Substitutions in a minibinder against an NAD(P)-binding domain-containing protein

The target was an NAD(P)-binding domain-containing protein from Pseudoleptotrichia goodfellowii, and the starting design was a 93-residue minibinder.

Target sequence: MKNSRLDYCVIRPTGFFSDISEIFKMAERGKVYLFGKGEYRMNPIHGEDLAEFCVNCIHSSEQELPVGGPEIFTQKELSQVAFKISGKKEKIVYISDKIRVLILKIGKFLMPKTKFGPVEFFLNAMSIDMVAPEYGKHKIEEYFEELKNQ

Starting design: MSKKERKRLIKELRDYFGKNFPAILLDIFEKAKEDGDDDVNRLIIEIPDADTGKIVEIELYFDLEIGYYEIKSGDLDIVFDDDDIEEYRKYLN

The two are predicted to dock like this:
Amino acid sequence: MKNSRLDYCVIRPTGFFSDISEIFKMAERGKVYLFGKGEYRMNPIHGEDLAEFCVNCIHSSEQELPVGGPEIFTQKELSQVAFKISGKKEKIVYISDKIRVLILKIGKFLMPKTKFGPVEFFLNAMSIDMVAPEYGKHKIEEYFEELKNQ
Amino acid sequence: MSKKERKRLIKELRDYFGKNFPAILLDIFEKAKEDGDDDVNRLIIEIPDADTGKIVEIELYFDLEIGYYEIKSGDLDIVFDDDDIEEYRKYLN
Repeated sequence: MKNSRLDYCVIRPTGFFSDISEIFKMAERGKVYLFGKGEYRMNPIHGEDLAEFCVNCIHSSEQELPVGGPEIFTQKELSQVAFKISGKKEKIVYISDKIRVLILKIGKFLMPKTKFGPVEFFLNAMSIDMVAPEYGKHKIEEYFEELKNQ
Repeated sequence: MSKKERKRLIKELRDYFGKNFPAILLDIFEKAKEDGDDDVNRLIIEIPDADTGKIVEIELYFDLEIGYYEIKSGDLDIVFDDDDIEEYRKYLN
């Protein structure tokens, strides 16, 4: 099929800073729970950086543009940053992946969908790498400092 | 747009997109206005739906010359003008 004209592109952000705020909240409470070895990677993007990227790409000749933030972290590294900023002693509890699967099965049966959906999304996201080309200037430490001072 | 219509529209955005995306969508329109681009523009953003894991397509269409901004996703089709963009930030924060 002939690709004759494109007036737009498809932007695929890998994830947002707001998606990881729960890790910071866990660190503030004293423990972060991670499944497996905590080695899957991610580079979420700040909303302002995403907006800038989108506007800059309006006239792009590329049809599909994945995008992530400027920093790639493992889940362990992200948790360590959260403990550093919260001022809490690092305590990461690693949970067998079999338990993650069990929680998914039981939670779908026992919990209302509106309460379990976000948990299910989070649990699935922790089982894969979520890395895209780096863009932007906003750093995770700054975001966690904003959350701390709320 | 009246206060009542604005409040209803903001509620509709939050009900449809949840907490994560309405501010980002408005940031895109605000950034486009700041850059002074005057042509008709269209973008598609694909994000996973937290509840289903399916890809949600969000189509943004805007004409900065006449102050026309449109968000389409599934059954949602919302249109803003320039004043709406400036006012909606207050309701999302």

The binder's first strand lay alongside a target strand, with binder I44 and E46 making backbone hydrogen bonds to target C9 and I11, and E46 forming a salt bridge with target R12. From the binder's second helix, F21, I24, I28 and K31 covered a largely nonpolar patch of the target comprising F16, G47, L50, A51 and C54. Binder N41, L43 and F62 gathered around target I58.

All structures and effects on binding described here were computed, not measured. Each round altered the best design so far, called the template, and was compared with it.

Round 1. The substitutions N to H at position 20, E to D at position 34 and F to Q at position 62 lowered predicted affinity. Binder H20 lost the faint contact that N20 had with target S18, and position 34 had no lasting partner before or after. On the second strand, Q62 gave up the contact between F62 and target I58. Losing this nonpolar cover was a plausible cost, though it was not tested alone. The starting design remained the template.

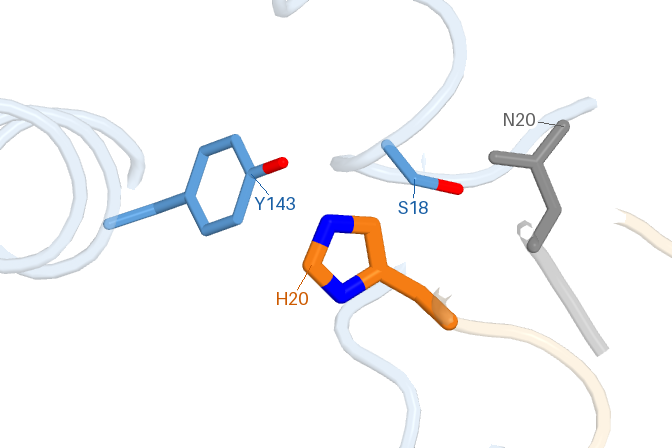
N to H at position 20 near target S18 and Y143, with the old binder laid onto the new pose, the old side chain gray, the new one orange and target residues blue. These views use one predicted model apiece and draw its polar contacts as dashes; the discussion ignores those that don't recur across predictions.

Round 2. With R to F at position 42, L to M at position 43 and I to W at position 44, predicted affinity fell. The original residues had met target Y8, V10, C54 and I58, with binder I44 also pairing with the target's backbone. The variant could not be placed reliably, so its contacts were unknown, and the idea that it crowded the paired strands remained conjecture. It was dropped.

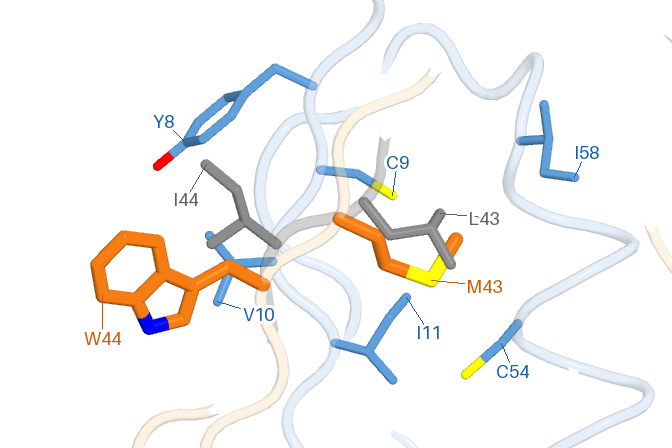
I to W at position 44 and L to M at position 43, with target Y8, C9, V10, I11, C54 and I58.

Round 3. N to E at position 20 and K to L at position 31 raised predicted affinity. Where N20 had only grazed target S18, E20 lay against F16 and S18 and hydrogen-bonded to the S18 side chain and the backbone of S18 and G47. Further along the helix, L31 kept the contact with target A51 and added E52. A carboxylate is a good acceptor for hydroxyl and backbone amide groups, and leucine suits a nonpolar helix face, so either could have helped. Both entered the template.

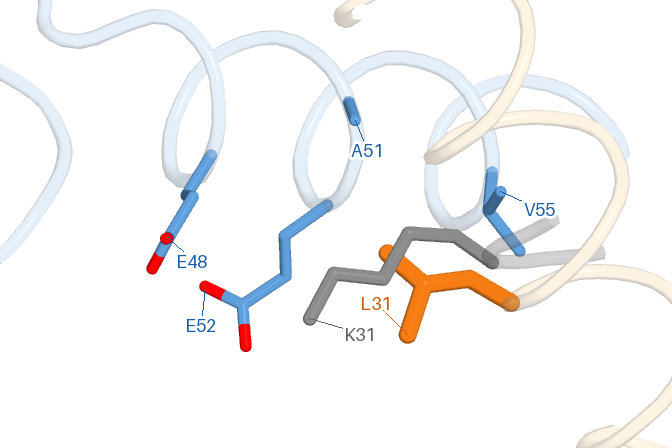
K to L at position 31, with target E48, A51, E52 and V55.

Round 4. Predicted affinity was lower after I to M at position 24, R to A at position 42 and P to N at position 48. Binder M24 traded target F16 for A51, while A42 and N48 still reached target Y8 and F121, respectively. Elsewhere, binder E20 left target F16, and binder D37 lost its hydrogen bond to target H59. No single substitution could be blamed, and none was kept.

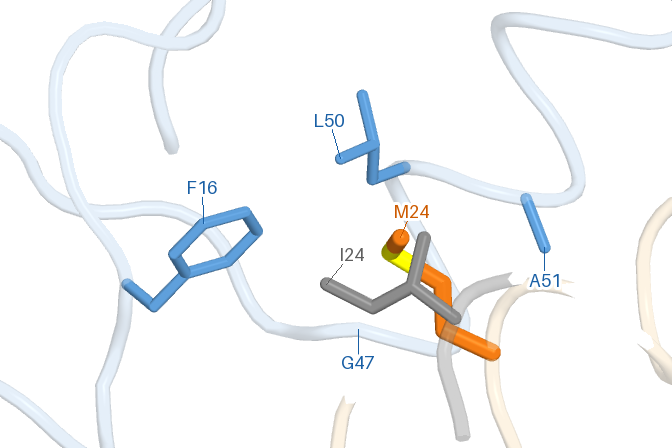
I to M at position 24, with target F16, G47, L50 and A51.

Round 5. A to V at position 50 left predicted affinity essentially unchanged. Both residues at this loop position merely brushed target P118 and F121, so the added methyl groups apparently found little to bury. The template retained alanine.

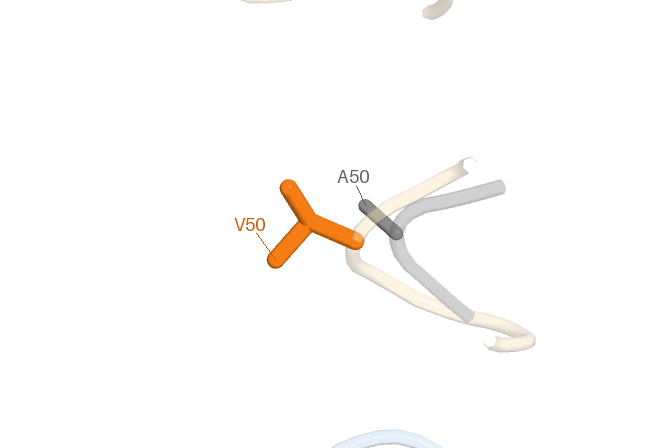
A to V at position 50, with no target residue near enough to be drawn.

Round 6. I to V at position 44 made no appreciable difference to predicted affinity. Valine preserved the contacts with target Y8 and V10 and the backbone hydrogen bonds to C9 and I11. Both residues are beta-branched and well suited to strands, which probably made isoleucine's extra carbon dispensable. The template stayed as it was.

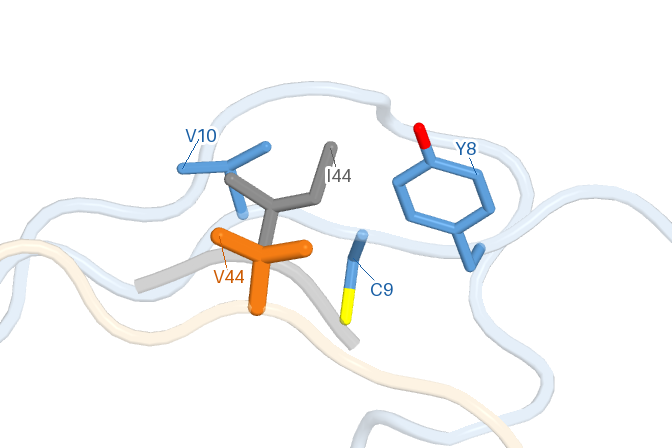
I to V at position 44, with target Y8, C9 and V10.

Round 7. Combining E to I at position 20, L to F at position 43 and P to L at position 48 gave much lower predicted affinity. Binder I20, whose side chain cannot hydrogen-bond, lost the polar links to target S18 and G47. F43 added target C9 to C54 and I58, and L48 still met target F121. The lost bonds, or a ring too bulky for the space between strand and helix, might have explained the fall. The variant was discarded.

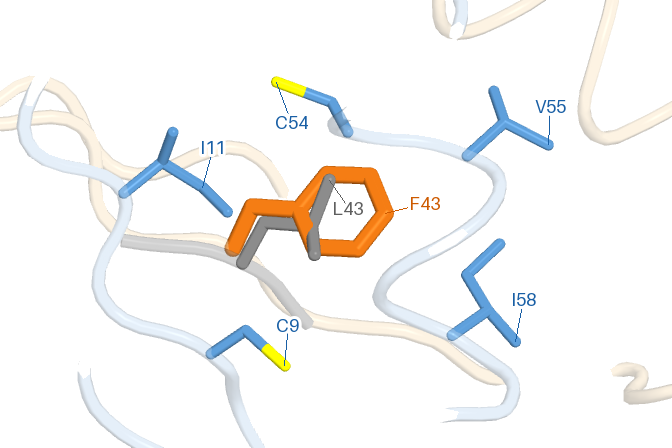
L to F at position 43, with target C9, I11, C54, V55 and I58.

Round 8. E to Q at position 20 and D to E at position 27 reduced predicted affinity. Although similar in shape to glutamate, Q20 kept none of its hydrogen bonds and only skimmed target S18. Binder E27 rested on target A51, which D27 had hardly reached. This suggested that the charge at position 20 mattered, without isolating it. Neither substitution was retained.

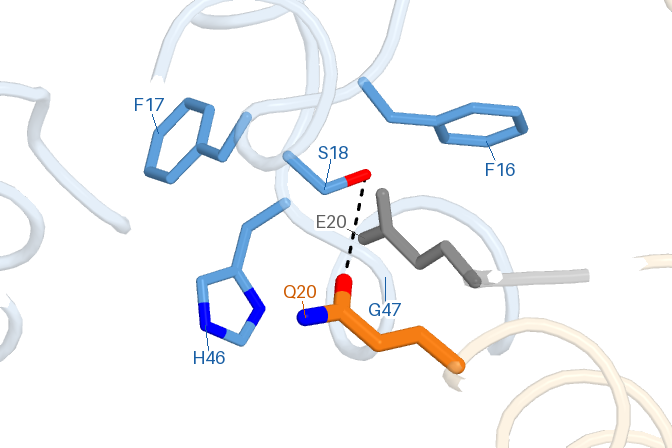
E to Q at position 20, with target F16, F17, S18, H46 and G47.

Round 9. Predicted affinity dropped steeply with L to W at position 43 and D to L at position 49. Binder W43 hydrogen-bonded to the backbone of target C54 and reached V55, but left I58, while L49 lost a marginal contact with target F121. Binder R42 gained a backbone bond to target C9, yet binder E20, D37 and N41 parted from target F16, H59 and I58, respectively. The large indole may have pushed its neighbours out of place. The template was unchanged.

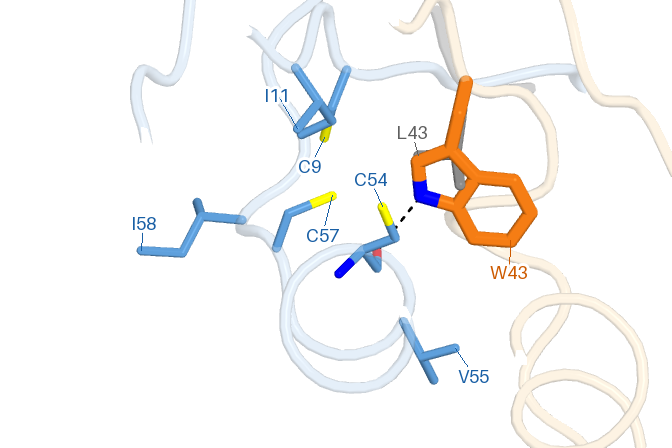
L to W at position 43, with target C9, I11, C54, V55, C57 and I58.

Round 10. D to N at position 39 and F to V at position 62 yielded lower predicted affinity. Loop position 39 had no stable partner in either form. Binder V62 failed to reach target I58, as Q62 had, suggesting that a large nonpolar side chain was needed to span the gap. Binder E20 also lost target F16, and the pair was set aside.

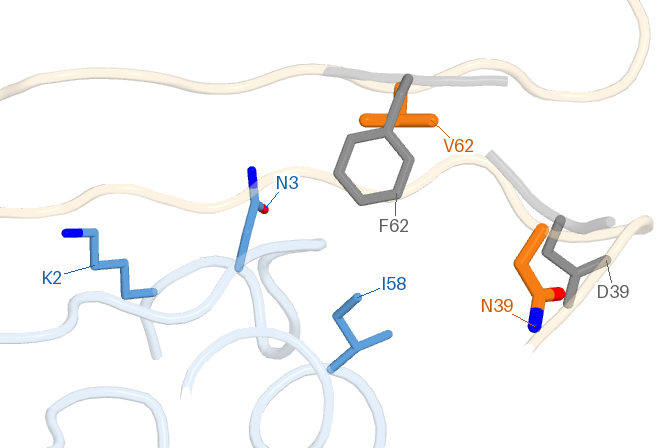
F to V at position 62 and D to N at position 39, with target K2, N3 and I58.

Round 11. After D to F at position 39, E to K at position 46 and A to V at position 50, predicted affinity declined. Binder K46 kept the backbone bond to target I11 but lost the salt bridge with R12, and binder E20 and I45 slipped off target F16 and C54. Since F39 found no partner and V50 alone had been neutral, the charge reversal beside an arginine was the likeliest cause. Nothing was carried forward.

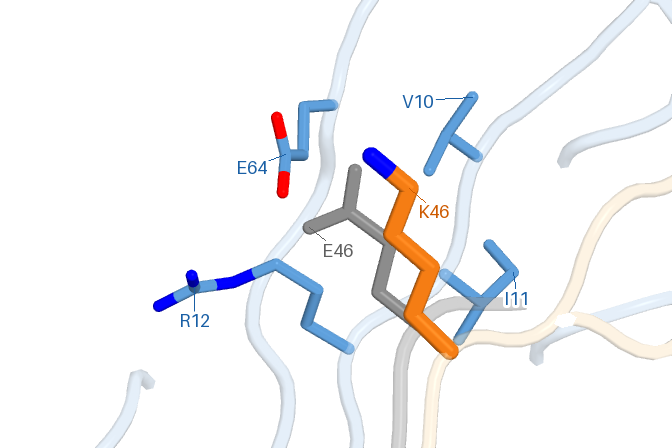
E to K at position 46, with target V10, I11, R12 and E64.

Round 12. D to R at position 35 increased predicted affinity. The short aspartate had scarcely reached target V55 and H59, whereas arginine lay against V55 and hydrogen-bonded to N56. Binder A32 also settled onto target V55, although binder L31 left A51. Arginine's long aliphatic stem and polar tip seemed to suit these adjacent nonpolar and polar residues. This design became the template.

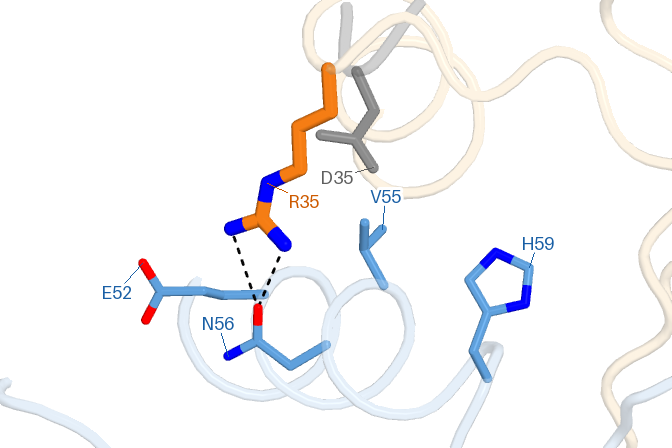
D to R at position 35, with target E52, V55, N56 and H59.

Round 13. E to R at position 20 with L to F at position 31 brought predicted affinity down. In this template, binder E20 contacted only target S18. R20 kept a hydrogen bond there, touched F16 and formed a salt bridge with D19, while F31 added target E48 and A51 to E52 and V55. These richer contacts did not explain the result, and the variant was rejected.

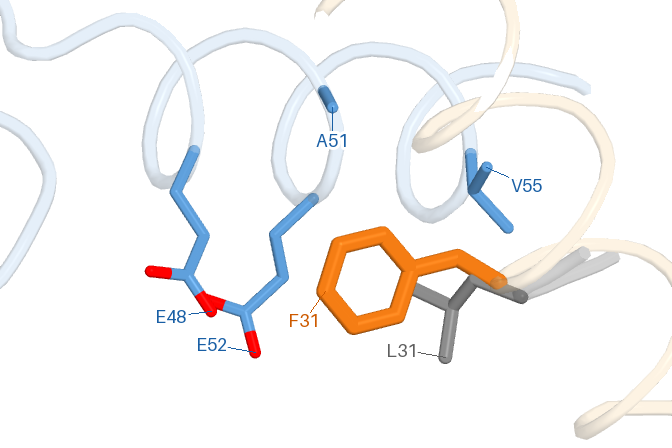
L to F at position 31, with target E48, A51, E52 and V55.

Round 14. Predicted affinity rose with I to T at position 24 and E to D at position 59. Binder T24 stayed against target G47 and L50 but released F16, and position 59, on the second strand, remained without a partner. The contacts offered no clear reason, although a smaller side chain may have sat more easily against the target helix. Both substitutions were adopted.

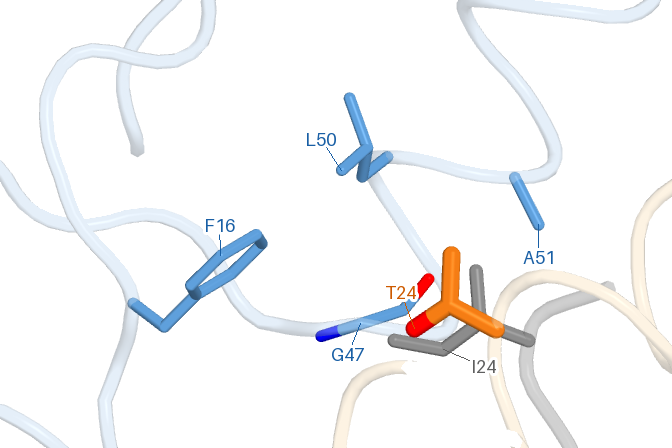
I to T at position 24, with target F16, G47, L50 and A51.

Round 15. I to W at position 45, E to W at position 46 and D to W at position 49 left predicted affinity far lower. The binder shifted. W45 left target P13 and C54 and took over the backbone pairing with C9 and I11, formerly the role of binder I44. W46 abandoned the R12 salt bridge for target F16, L50 and C54, and W49 newly reached target R12, T14, M130 and V131. Binder E20, A32 and N41 lost contacts as well. The bulky rings appeared to force the strand out of register, and they were not kept.

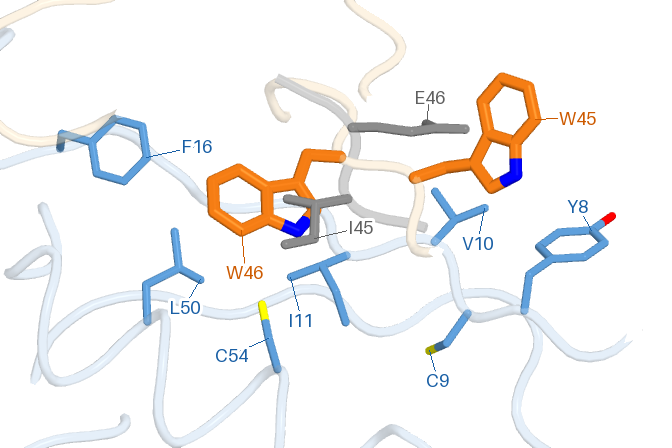
E to W at position 46 and I to W at position 45, with target Y8, C9, V10, I11, F16, L50 and C54.

Round 16. N to F at position 41, L to Y at position 43 and E to Q at position 46 cut predicted affinity sharply. Binder F41 still met target I58, but Y43 exchanged I58 for V55, and Q46 reduced the salt bridge with target R12 to a hydrogen bond. Binder A32 and I45 lost target V55 and C54, and binder D27 came close to the like-charged target E48. Crowding and the lost charge pairing may both have contributed. The template stood.

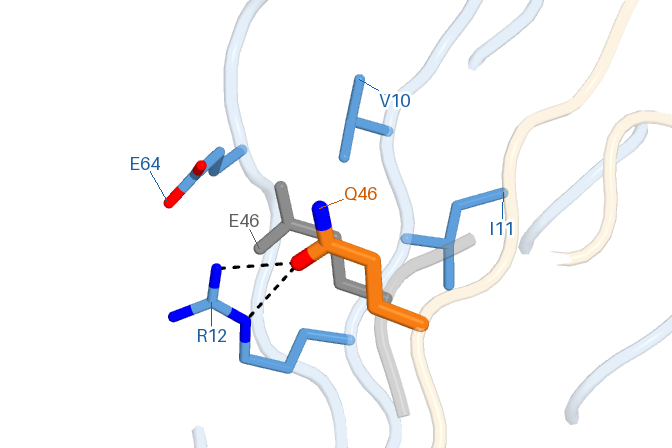
E to Q at position 46, with target V10, I11, R12 and E64.

Round 17. D to S at position 39, I to Y at position 47 and I to V at position 58 gave higher predicted affinity. Binder Y47 met target P13 and F16, as I47 had, while binder positions 39 and 58 stayed clear of the target. An aromatic ring may have fitted proline and phenylalanine better, but its share was not isolated. The gain came even though binder E20 lost its hydrogen bond to target S18. All three joined the template.

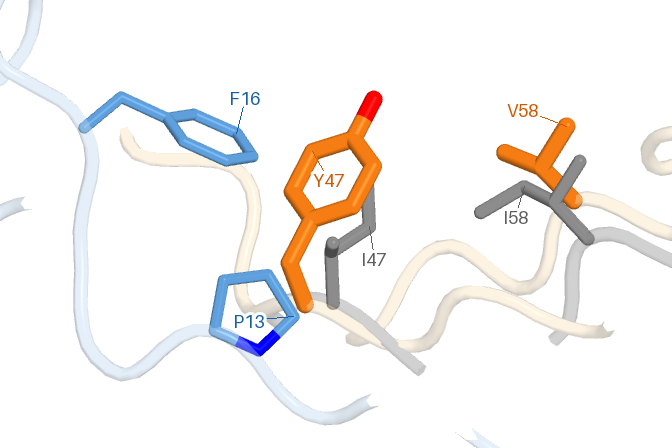
I to Y at position 47 and I to V at position 58, with target P13 and F16.

Round 18. With D to Y at position 27 and A to E at position 50, predicted affinity held about level. Binder Y27 turned glancing contacts with target E48 and A51 into firm ones, whereas E50 left target F121 and approached the negatively charged D19. Binder P48 gained target F16, and binder A32 lost V55. Gains and losses may have cancelled, and the template was retained.

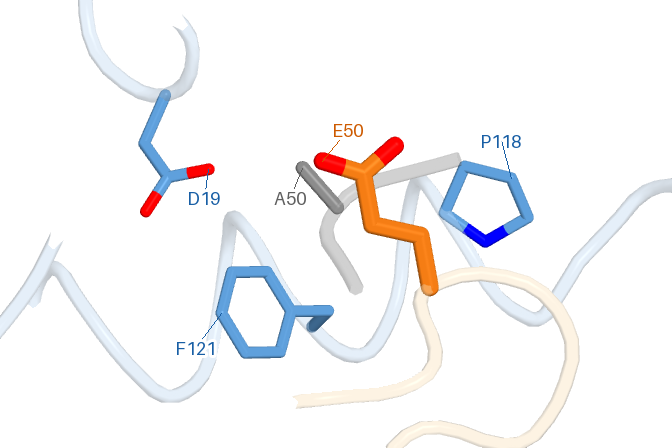
A to E at position 50, with target D19, P118 and F121.

The best design was that of round 17, carrying E20, T24, L31, R35, S39, Y47, V58 and D59. Its interface was modelled with confidence, and its predicted affinity was far higher than that of the starting design.

Final design: MSKKERKRLIKELRDYFGKEFPATLLDIFELAKERGDDSVNRLIIEYPDADTGKIVEVDLYFDLEIGYYEIKSGDLDIVFDDDDIEEYRKYLN

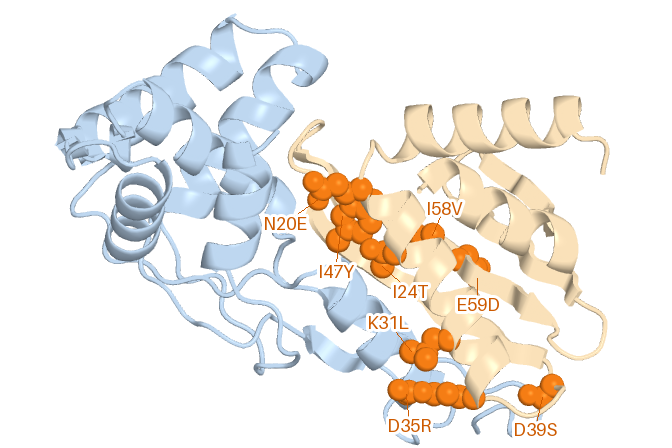
The final complex, with the target pale blue, the binder pale orange and side chains that differ from the start as orange spheres.

The predictions favored a binder strand paired with target C9 and I11, with isoleucine or valine at position 44 and glutamate at 46 opposite target R12. They favored moderate aliphatic residues at binder positions 43 and 45 against target C54, tyrosine at 47 over target P13 and F16, and phenylalanine at 62 reaching target I58. On the binder helix, the preferred set was F21 over target F16, compact T24 and nonpolar I28 and L31 along the target helix, and R35 spanning target V55 and N56, the only gain traced to a single substitution. Glutamate was preferred at position 20, although its hydrogen bonds did not persist.

The changes to avoid, judging from combined substitutions, were aromatic rings at position 43, tryptophans along the pairing strand, loss of the negative charge at 46 and smaller side chains at 62. Added contacts alone did not ensure higher predicted affinity.